Our target is dihydroxy-acid dehydratase from Bacteroidota, possibly just one domain of it, and our binder is a nanobody. All the structures and binding effects we discuss are computed, and none is measured.

The target sequence: MADIKKGTVIRGLKNANLKPFSSEEVDQHGRLLDASVNSIEGSNNIAAIMVGMAPAMHAYGTRTSTAEKIIQKGGRVLKAPIPGNPNHCLISGLELKDANNLFS

The starting nanobody: QVQLQESGGGLVQAGGSLRVSCAASGRSIRYYAMAWFRQAPGKEREFLAAMSISGYTEYGDSVRGRFTISRDYAKNSVDLQLDGLRPEDTAVYYCAARERGPGLRNEGKYDYWGQGTQVTVSS

Structure prediction before any mutation:
Amino acid sequence: MADIKKGTVIRGLKNANLKPFSSEEVDQHGRLLDASVNSIEGSNNIAAIMVGMAPAMHAYGTRTSTAEKIIQKGGRVLKAPIPGNPNHCLISGLELKDANNLFS
Amino acid sequence: QVQLQESGGGLVQAGGSLRVSCAASGRSIRYYAMAWFRQAPGKEREFLAAMSISGYTEYGDSVRGRFTISRDYAKNSVDLQLDGLRPEDTAVYYCAARERGPGLRNEGKYDYWGQGTQVTVSS
């Protein structure tokens, strides 16, 4: 599986508290483990990136960051397409606070 | 609906090595986090190793440094290399699969299980 190295990374907001990520998505070290995001390598086209993102996953809007910023903070974004969402990716390695700060 | 079948168990002398393999069918392992557990008679099931979808690995404390999990997308399989085996490693070894998420050590999060393969380590 290949990493996303550049471009916009989009996380859907599933609930009204408007936090992109929760403590339920971190491992025993407090870092995200395989949380779902959407991205296309090298792209900043939000509409294209969001193709296939389930409506329930962004019912309260979206938040964005970039692969560059995520990598700078020690995270990674891995391409992980699923049926119906070719732009699905997994974000891992960020501490929860950093993840929520980077996605605004 | 993934189906899992373990193989590669057997008898080995203490200090030896063995490789157990988990063949998956019905669906690609790319959609699952994969783990190995073991259970000896009269004991609770013990977490050994897991690999998340993104390739993050986690090991049980008793096997860290001795066991290595790996996966092969072409074969649709997940292996556990068992090195430095001891008699207390004697158990049935189980492969399991689950959807993405944290808590890789938590056996209750795994929905798909193989039938197990017996590993016996003689002194």

Residues are numbered sequentially along each chain, without an antibody numbering scheme.

Let's look at how the nanobody sits. It lies against a target strand carrying L33 and D34. In CDR2, S52, S54 and the backbone of I53 hydrogen-bond to target D34, while S52 and Y56 lie against target L33. I53 also touches target M1 and L90, and S54 makes a backbone hydrogen bond to target R76. In CDR1, Y31 rests on target I82 and P83. In CDR3, R100 hydrogen-bonds to target S36 and the D34 backbone, P102 meets target E25 and V26, L104 covers target L33, and R105 hydrogen-bonds to target Q28.

Each variant is built on, and compared with, the best design so far, which we call the parent sequence.

## Positions 56 and 101

Y56N+G101S is predicted to be advantageous. Asparagine keeps the contact tyrosine had with target L33. Glycine 101 only grazed that leucine, whereas serine packs against it and hydrogen-bonds to target D34. In exchange, binder R100 gives up its hydrogen bonds and P102 leaves target V26. The new hydroxyl may help, but we can't separate the mutations. Both go into the parent sequence.

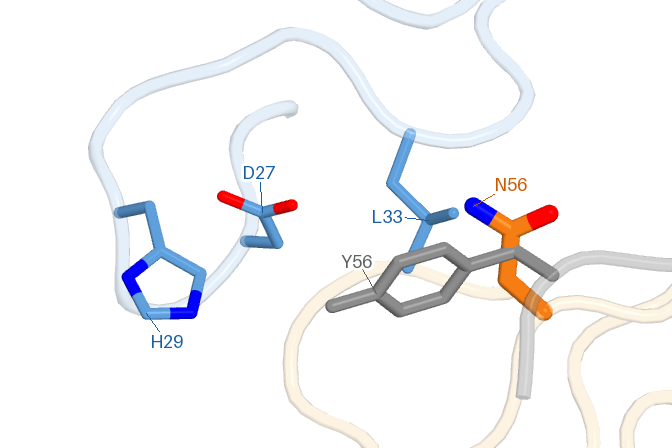
Y56N near target D27, H29 and L33, with the old side chain gray, the new one orange and target residues blue. These views use one predicted model apiece and draw its polar contacts as dashes; the description keeps to bonds found in a majority of the models.

## Positions 53 and 104

With I53L+L104E, predicted affinity decreases sharply, and no reliable pose emerges. The parent sequence has I53 against target L90 and L104 against target L33. Leucine branches differently from isoleucine, and glutamate brings charge to a hydrophobic contact, so either could be responsible.

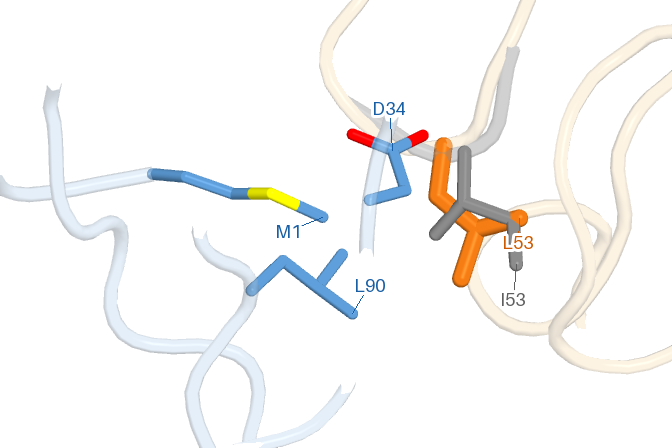
I53L laid onto the earlier design's pose, with target M1, D34 and L90.

## Positions 100 and 101

R100G+S101G is computed to be very unfavorable, and the placement becomes uncertain. R100 was only brushing target E24 and E25, but S101 was bonded to target D34. The starting design managed with glycine at 101 while R100 held that strand, so perhaps the trouble is losing both side chains.

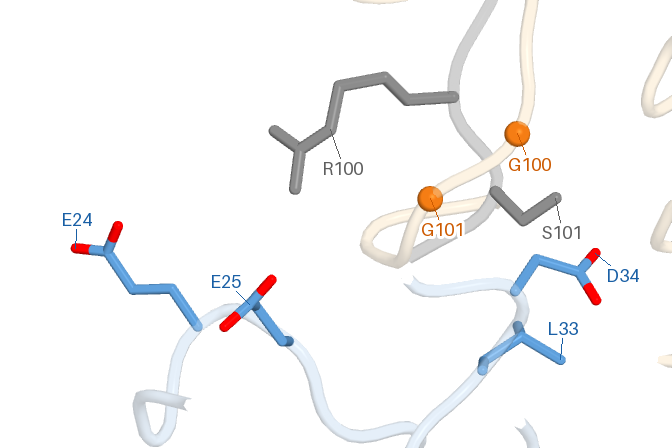
R100G+S101G beside target E24, E25, L33 and D34.

## Positions 98 and 102

For R98G+P102G, the predicted effect is positive. Position 98 has no stable target contact before or after. Proline 102 rested on target E25, while glycine forms a backbone-to-backbone hydrogen bond with target L33. Binder G103 gains a similar bond with target V26, and S101 moves from target L33 and D34 to hydrogen-bond with E25.

Glycine has the backbone NH that proline lacks, and more freedom to bend, which plausibly lets CDR3 settle closer. R98G could also contribute by reshaping the loop. We carry both forward.

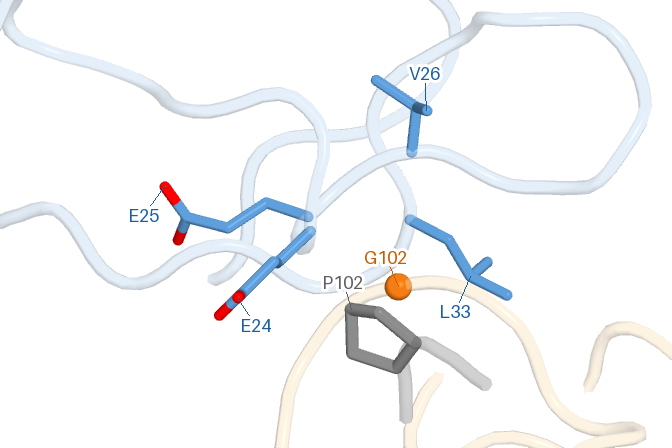
P102G with target E24, E25, V26 and L33.

## Positions 54 and 101

S54L+S101I is predicted to be severely damaging and gives no dependable pose. S54 was bonded to target D34 through both backbone and side chain, and S101 to target E25. Larger, greasy side chains cannot replace those hydroxyls, which probably leaves both carboxylates short of a partner.

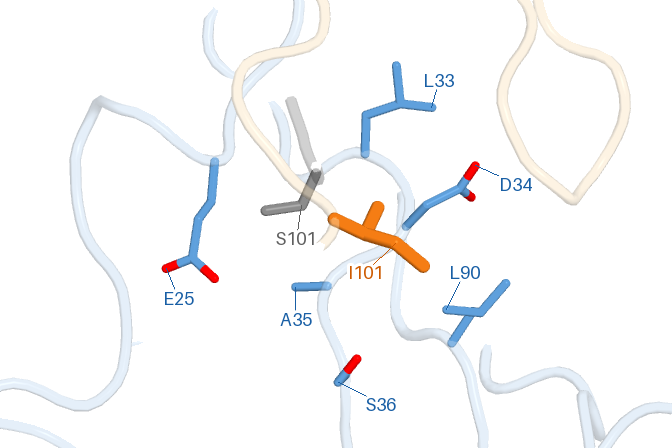
S101I among target E25, L33, D34, A35, S36 and L90.

## Positions 54 and 56

Predicted affinity decreases steeply with S54T+N56Y. Threonine keeps a side-chain hydrogen bond to target D34 and adds packing on target L78 and L90, but the backbone bond is gone. Tyrosine touches target L33, as asparagine did. Threonine's extra methyl may nudge CDR2 out of place, though the tyrosine could share the blame.

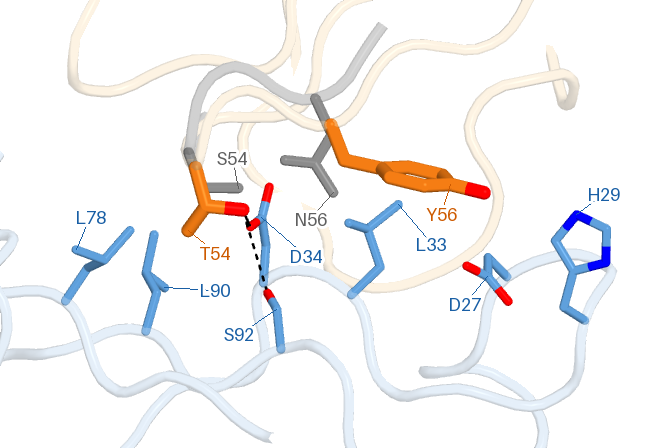
S54T+N56Y with target D27, H29, L33, D34, L78, L90 and S92.

## Positions 53 and 58

I53R+E58Y is computed to be unfavorable. Arginine preserves the backbone bond to target D34 and the contact with L90. Position 58, previously just within reach of target Q28, now lies on target L33, while binder N56 loses that contact. A charged side chain may suit the leucine surface less well, or tyrosine may simply displace its neighbor.

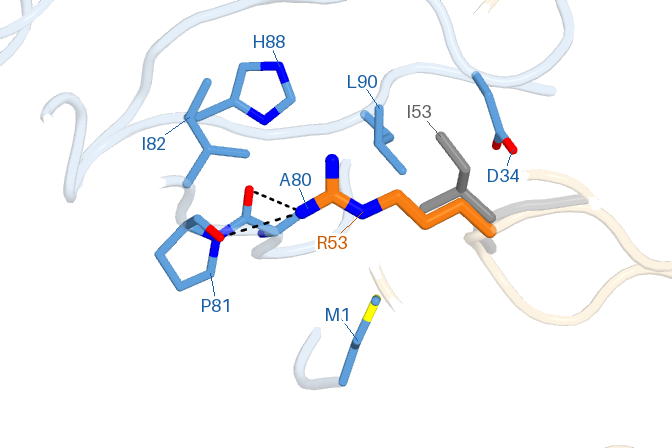
I53R surrounded by target M1, D34, A80, P81, I82, H88 and L90.

## Position 27

The predicted effect of R27W is strongly negative. This CDR1 arginine only skims target P83, and tryptophan finds no lasting contact. So small a change in contacts doesn't explain so large a loss.

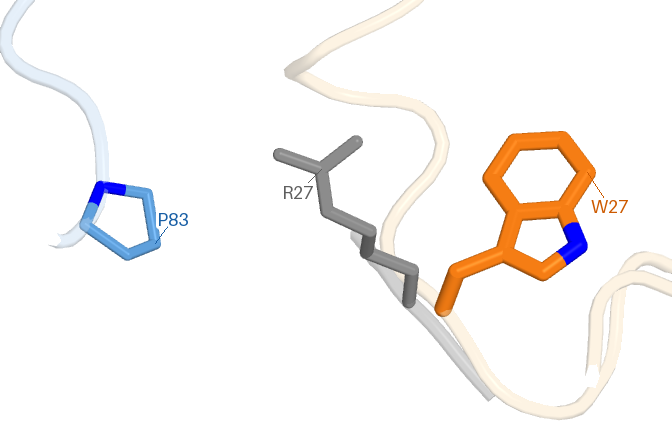
R27W near target P83.

## Positions 52 and 102

S52M+G102H is predicted to be highly damaging, and the model cannot place it with confidence. S52 sat against target L33 and bonded to D34, and G102 paired with the L33 backbone. Methionine removes a hydroxyl, and both mutations add bulk where there is probably little room.

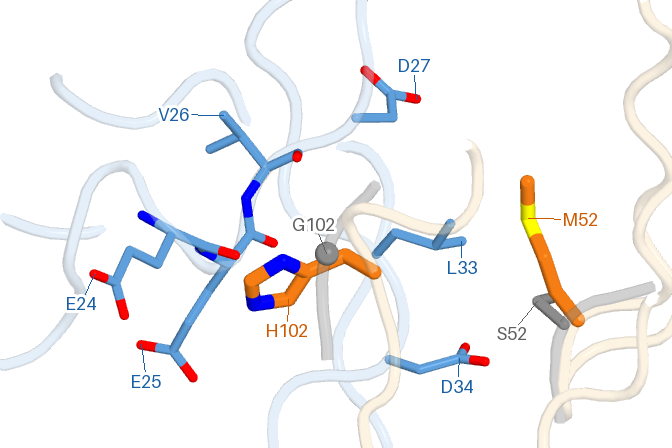
S52M+G102H laid onto the earlier design's pose, with target E24, E25, V26, D27, L33 and D34.

## Positions 102 and 104

For G102N+L104Y, predicted affinity decreases greatly, with no trustworthy pose. Both original residues engage target L33, G102 through the backbone and L104 through its side chain. Either larger replacement might crowd that spot.

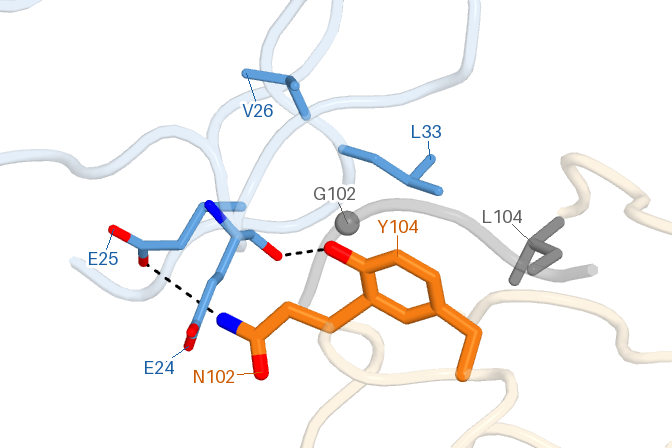
G102N+L104Y beside target E24, E25, V26 and L33.

## Position 56

N56R is computed to be favorable. Asparagine touched only target L33. Arginine keeps that contact and also reaches target D27, packing against it and forming a salt bridge. It seems to suit both neighbors, offering a hydrocarbon stem to the leucine and a positive tip to the aspartate. R56 joins the parent sequence.

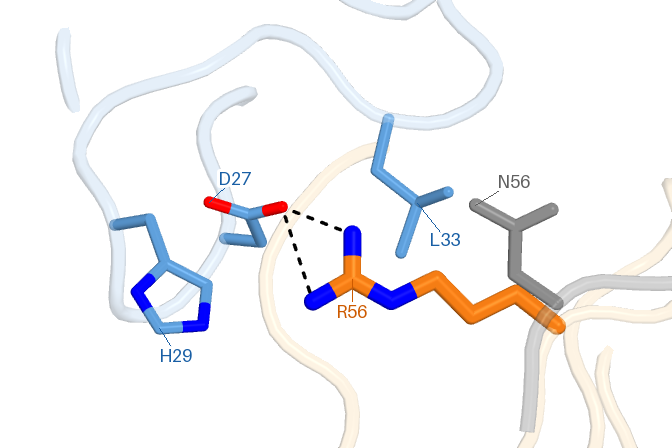
N56R with target D27, H29 and L33.

## Position 102

G102P has a large negative predicted effect, and the pose is no longer well defined. Glycine was hydrogen-bonded to the backbone of target L33. Proline cannot donate such a bond and stiffens the loop, so this lone mutation supports the idea that the present CDR3 arrangement depends on glycine.

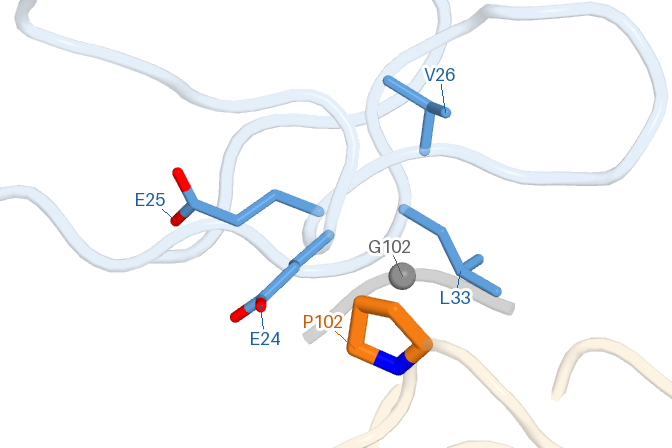
G102P beside target E24, E25, V26 and L33.

## Positions 56 and 102

R56Y+G102P is predicted to be damaging. Tyrosine keeps target L33 but forfeits the D27 salt bridge. Proline trades the backbone bond for packing on target E25, and binder S101 swings from target E25 and A35 back to L33 and D34. Notice that proline does allow a pose here, resembling the earlier CDR3 arrangement, so its cost apparently depends on context.

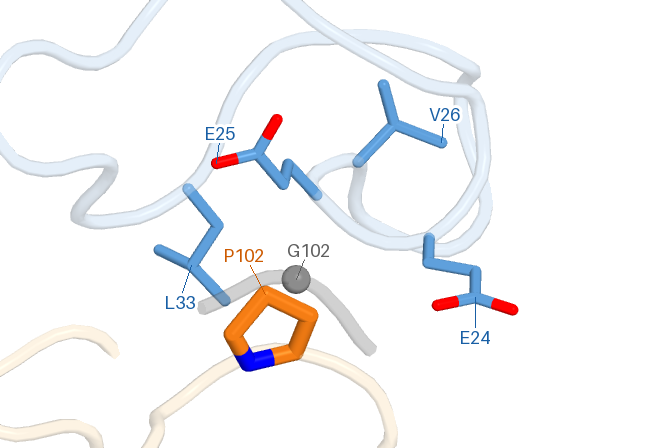
G102P in the double variant, with target E24, E25, V26 and L33.

## Positions 31 and 105

With Y31S+R105K, predicted affinity decreases. The tyrosine ring covered target I82 and P83, whereas serine makes no sustained contact. Lysine at 105 remains marginal to target Q28, just as arginine was. The missing ring is the likelier cause, although it isn't tested alone.

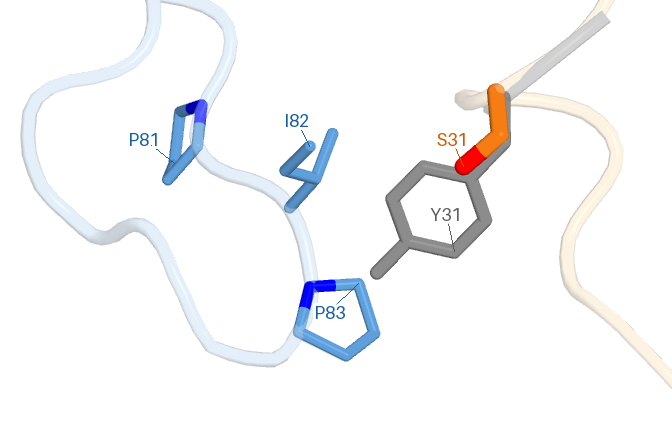
Y31S opposite target P81, I82 and P83.

## Position 53

I53Y is computed to be strongly unfavorable, leaving no convincing pose. Isoleucine packed on target L90 while its backbone held D34. Flexible arginine kept both contacts earlier, so the difficulty may be the broad, rigid ring more than size alone.

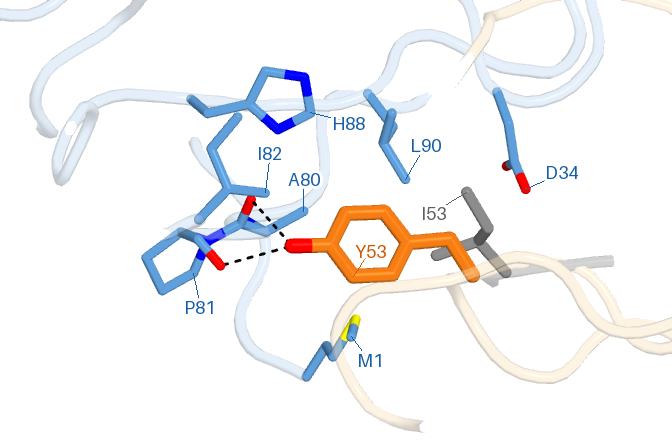
I53Y among target M1, D34, A80, P81, I82, H88 and L90.

## Positions 53 and 101

The predicted effect of I53M+S101Y is heavily negative, and the binding mode is unresolved. Methionine replaces a branched side chain against target L90 with a straight one. Tyrosine puts a large ring where serine fitted against target E25 and A35. Either could spoil the fit.

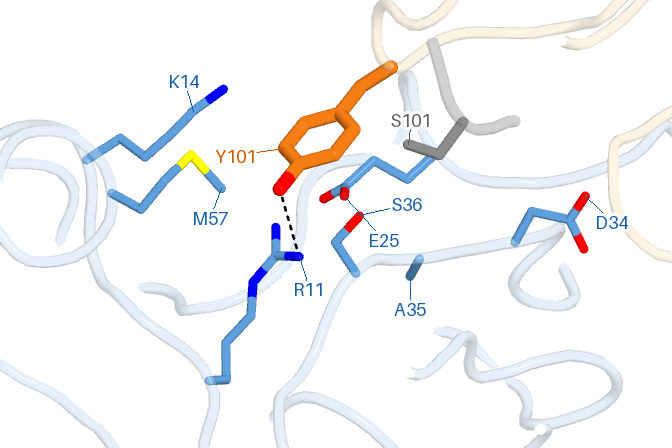
S101Y with target R11, K14, E25, D34, A35, S36 and M57.

## Position 101

S101K is predicted to be very damaging. Lysine still lies against target E25 and A35, but exchanges serine's hydrogen bond with E25 for one with the target D34 backbone. Binder E58 also ends up near target D27, putting two negative charges together. You might expect lysine to suit this acidic patch, but its length may shift the interface.

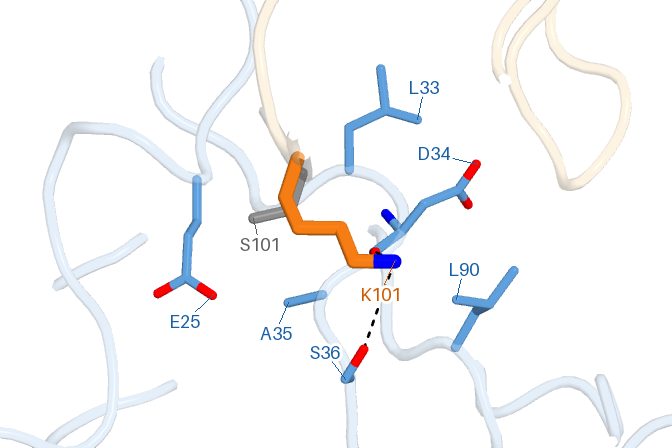
S101K among target E25, L33, D34, A35, S36 and L90.

## What the predictions favor

The best design overall carries Y56R+R98G+G101S+P102G. Its predicted binding is far better than that of the starting nanobody, and its interface is modelled with confidence.

The final sequence: QVQLQESGGGLVQAGGSLRVSCAASGRSIRYYAMAWFRQAPGKEREFLAAMSISGRTEYGDSVRGRFTISRDYAKNSVDLQLDGLRPEDTAVYYCAAGERSGGLRNEGKYDYWGQGTQVTVSS

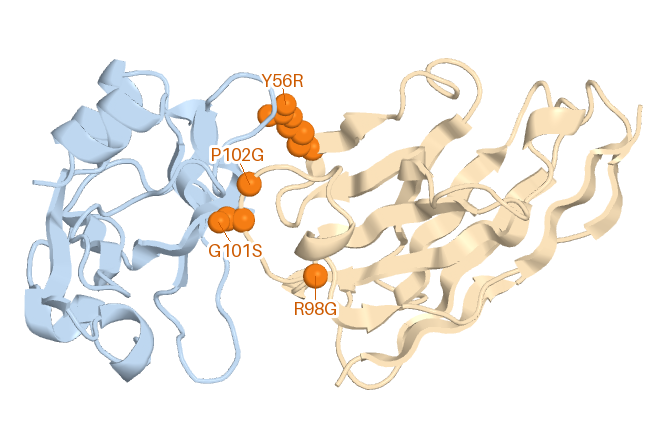
The final complex, with the target pale blue, the binder pale orange and side chains that differ from the start as orange spheres.

So what does this target want? The predictions favor a binder organized around target L33 and D34. In CDR2, that means small hydroxyl side chains at 52 and 54 for D34, isoleucine at 53 against target L90, and arginine at 56 spanning target L33 and D27. In CDR1, they favor an aromatic ring at 31 over target I82 and P83. In CDR3, they favor serine at 101 for target E25, glycines at 102 and 103 pairing with the backbone of target L33 and V26, and leucine at 104 on L33.

Some of these preferences rest only on paired mutations. The clearest things to avoid are tyrosine at 53, lysine at 101, proline at 102 and, for reasons the contacts don't reveal, tryptophan at 27. More broadly, the predictions discourage enlarging the small residues that hold the nanobody close to the target strand.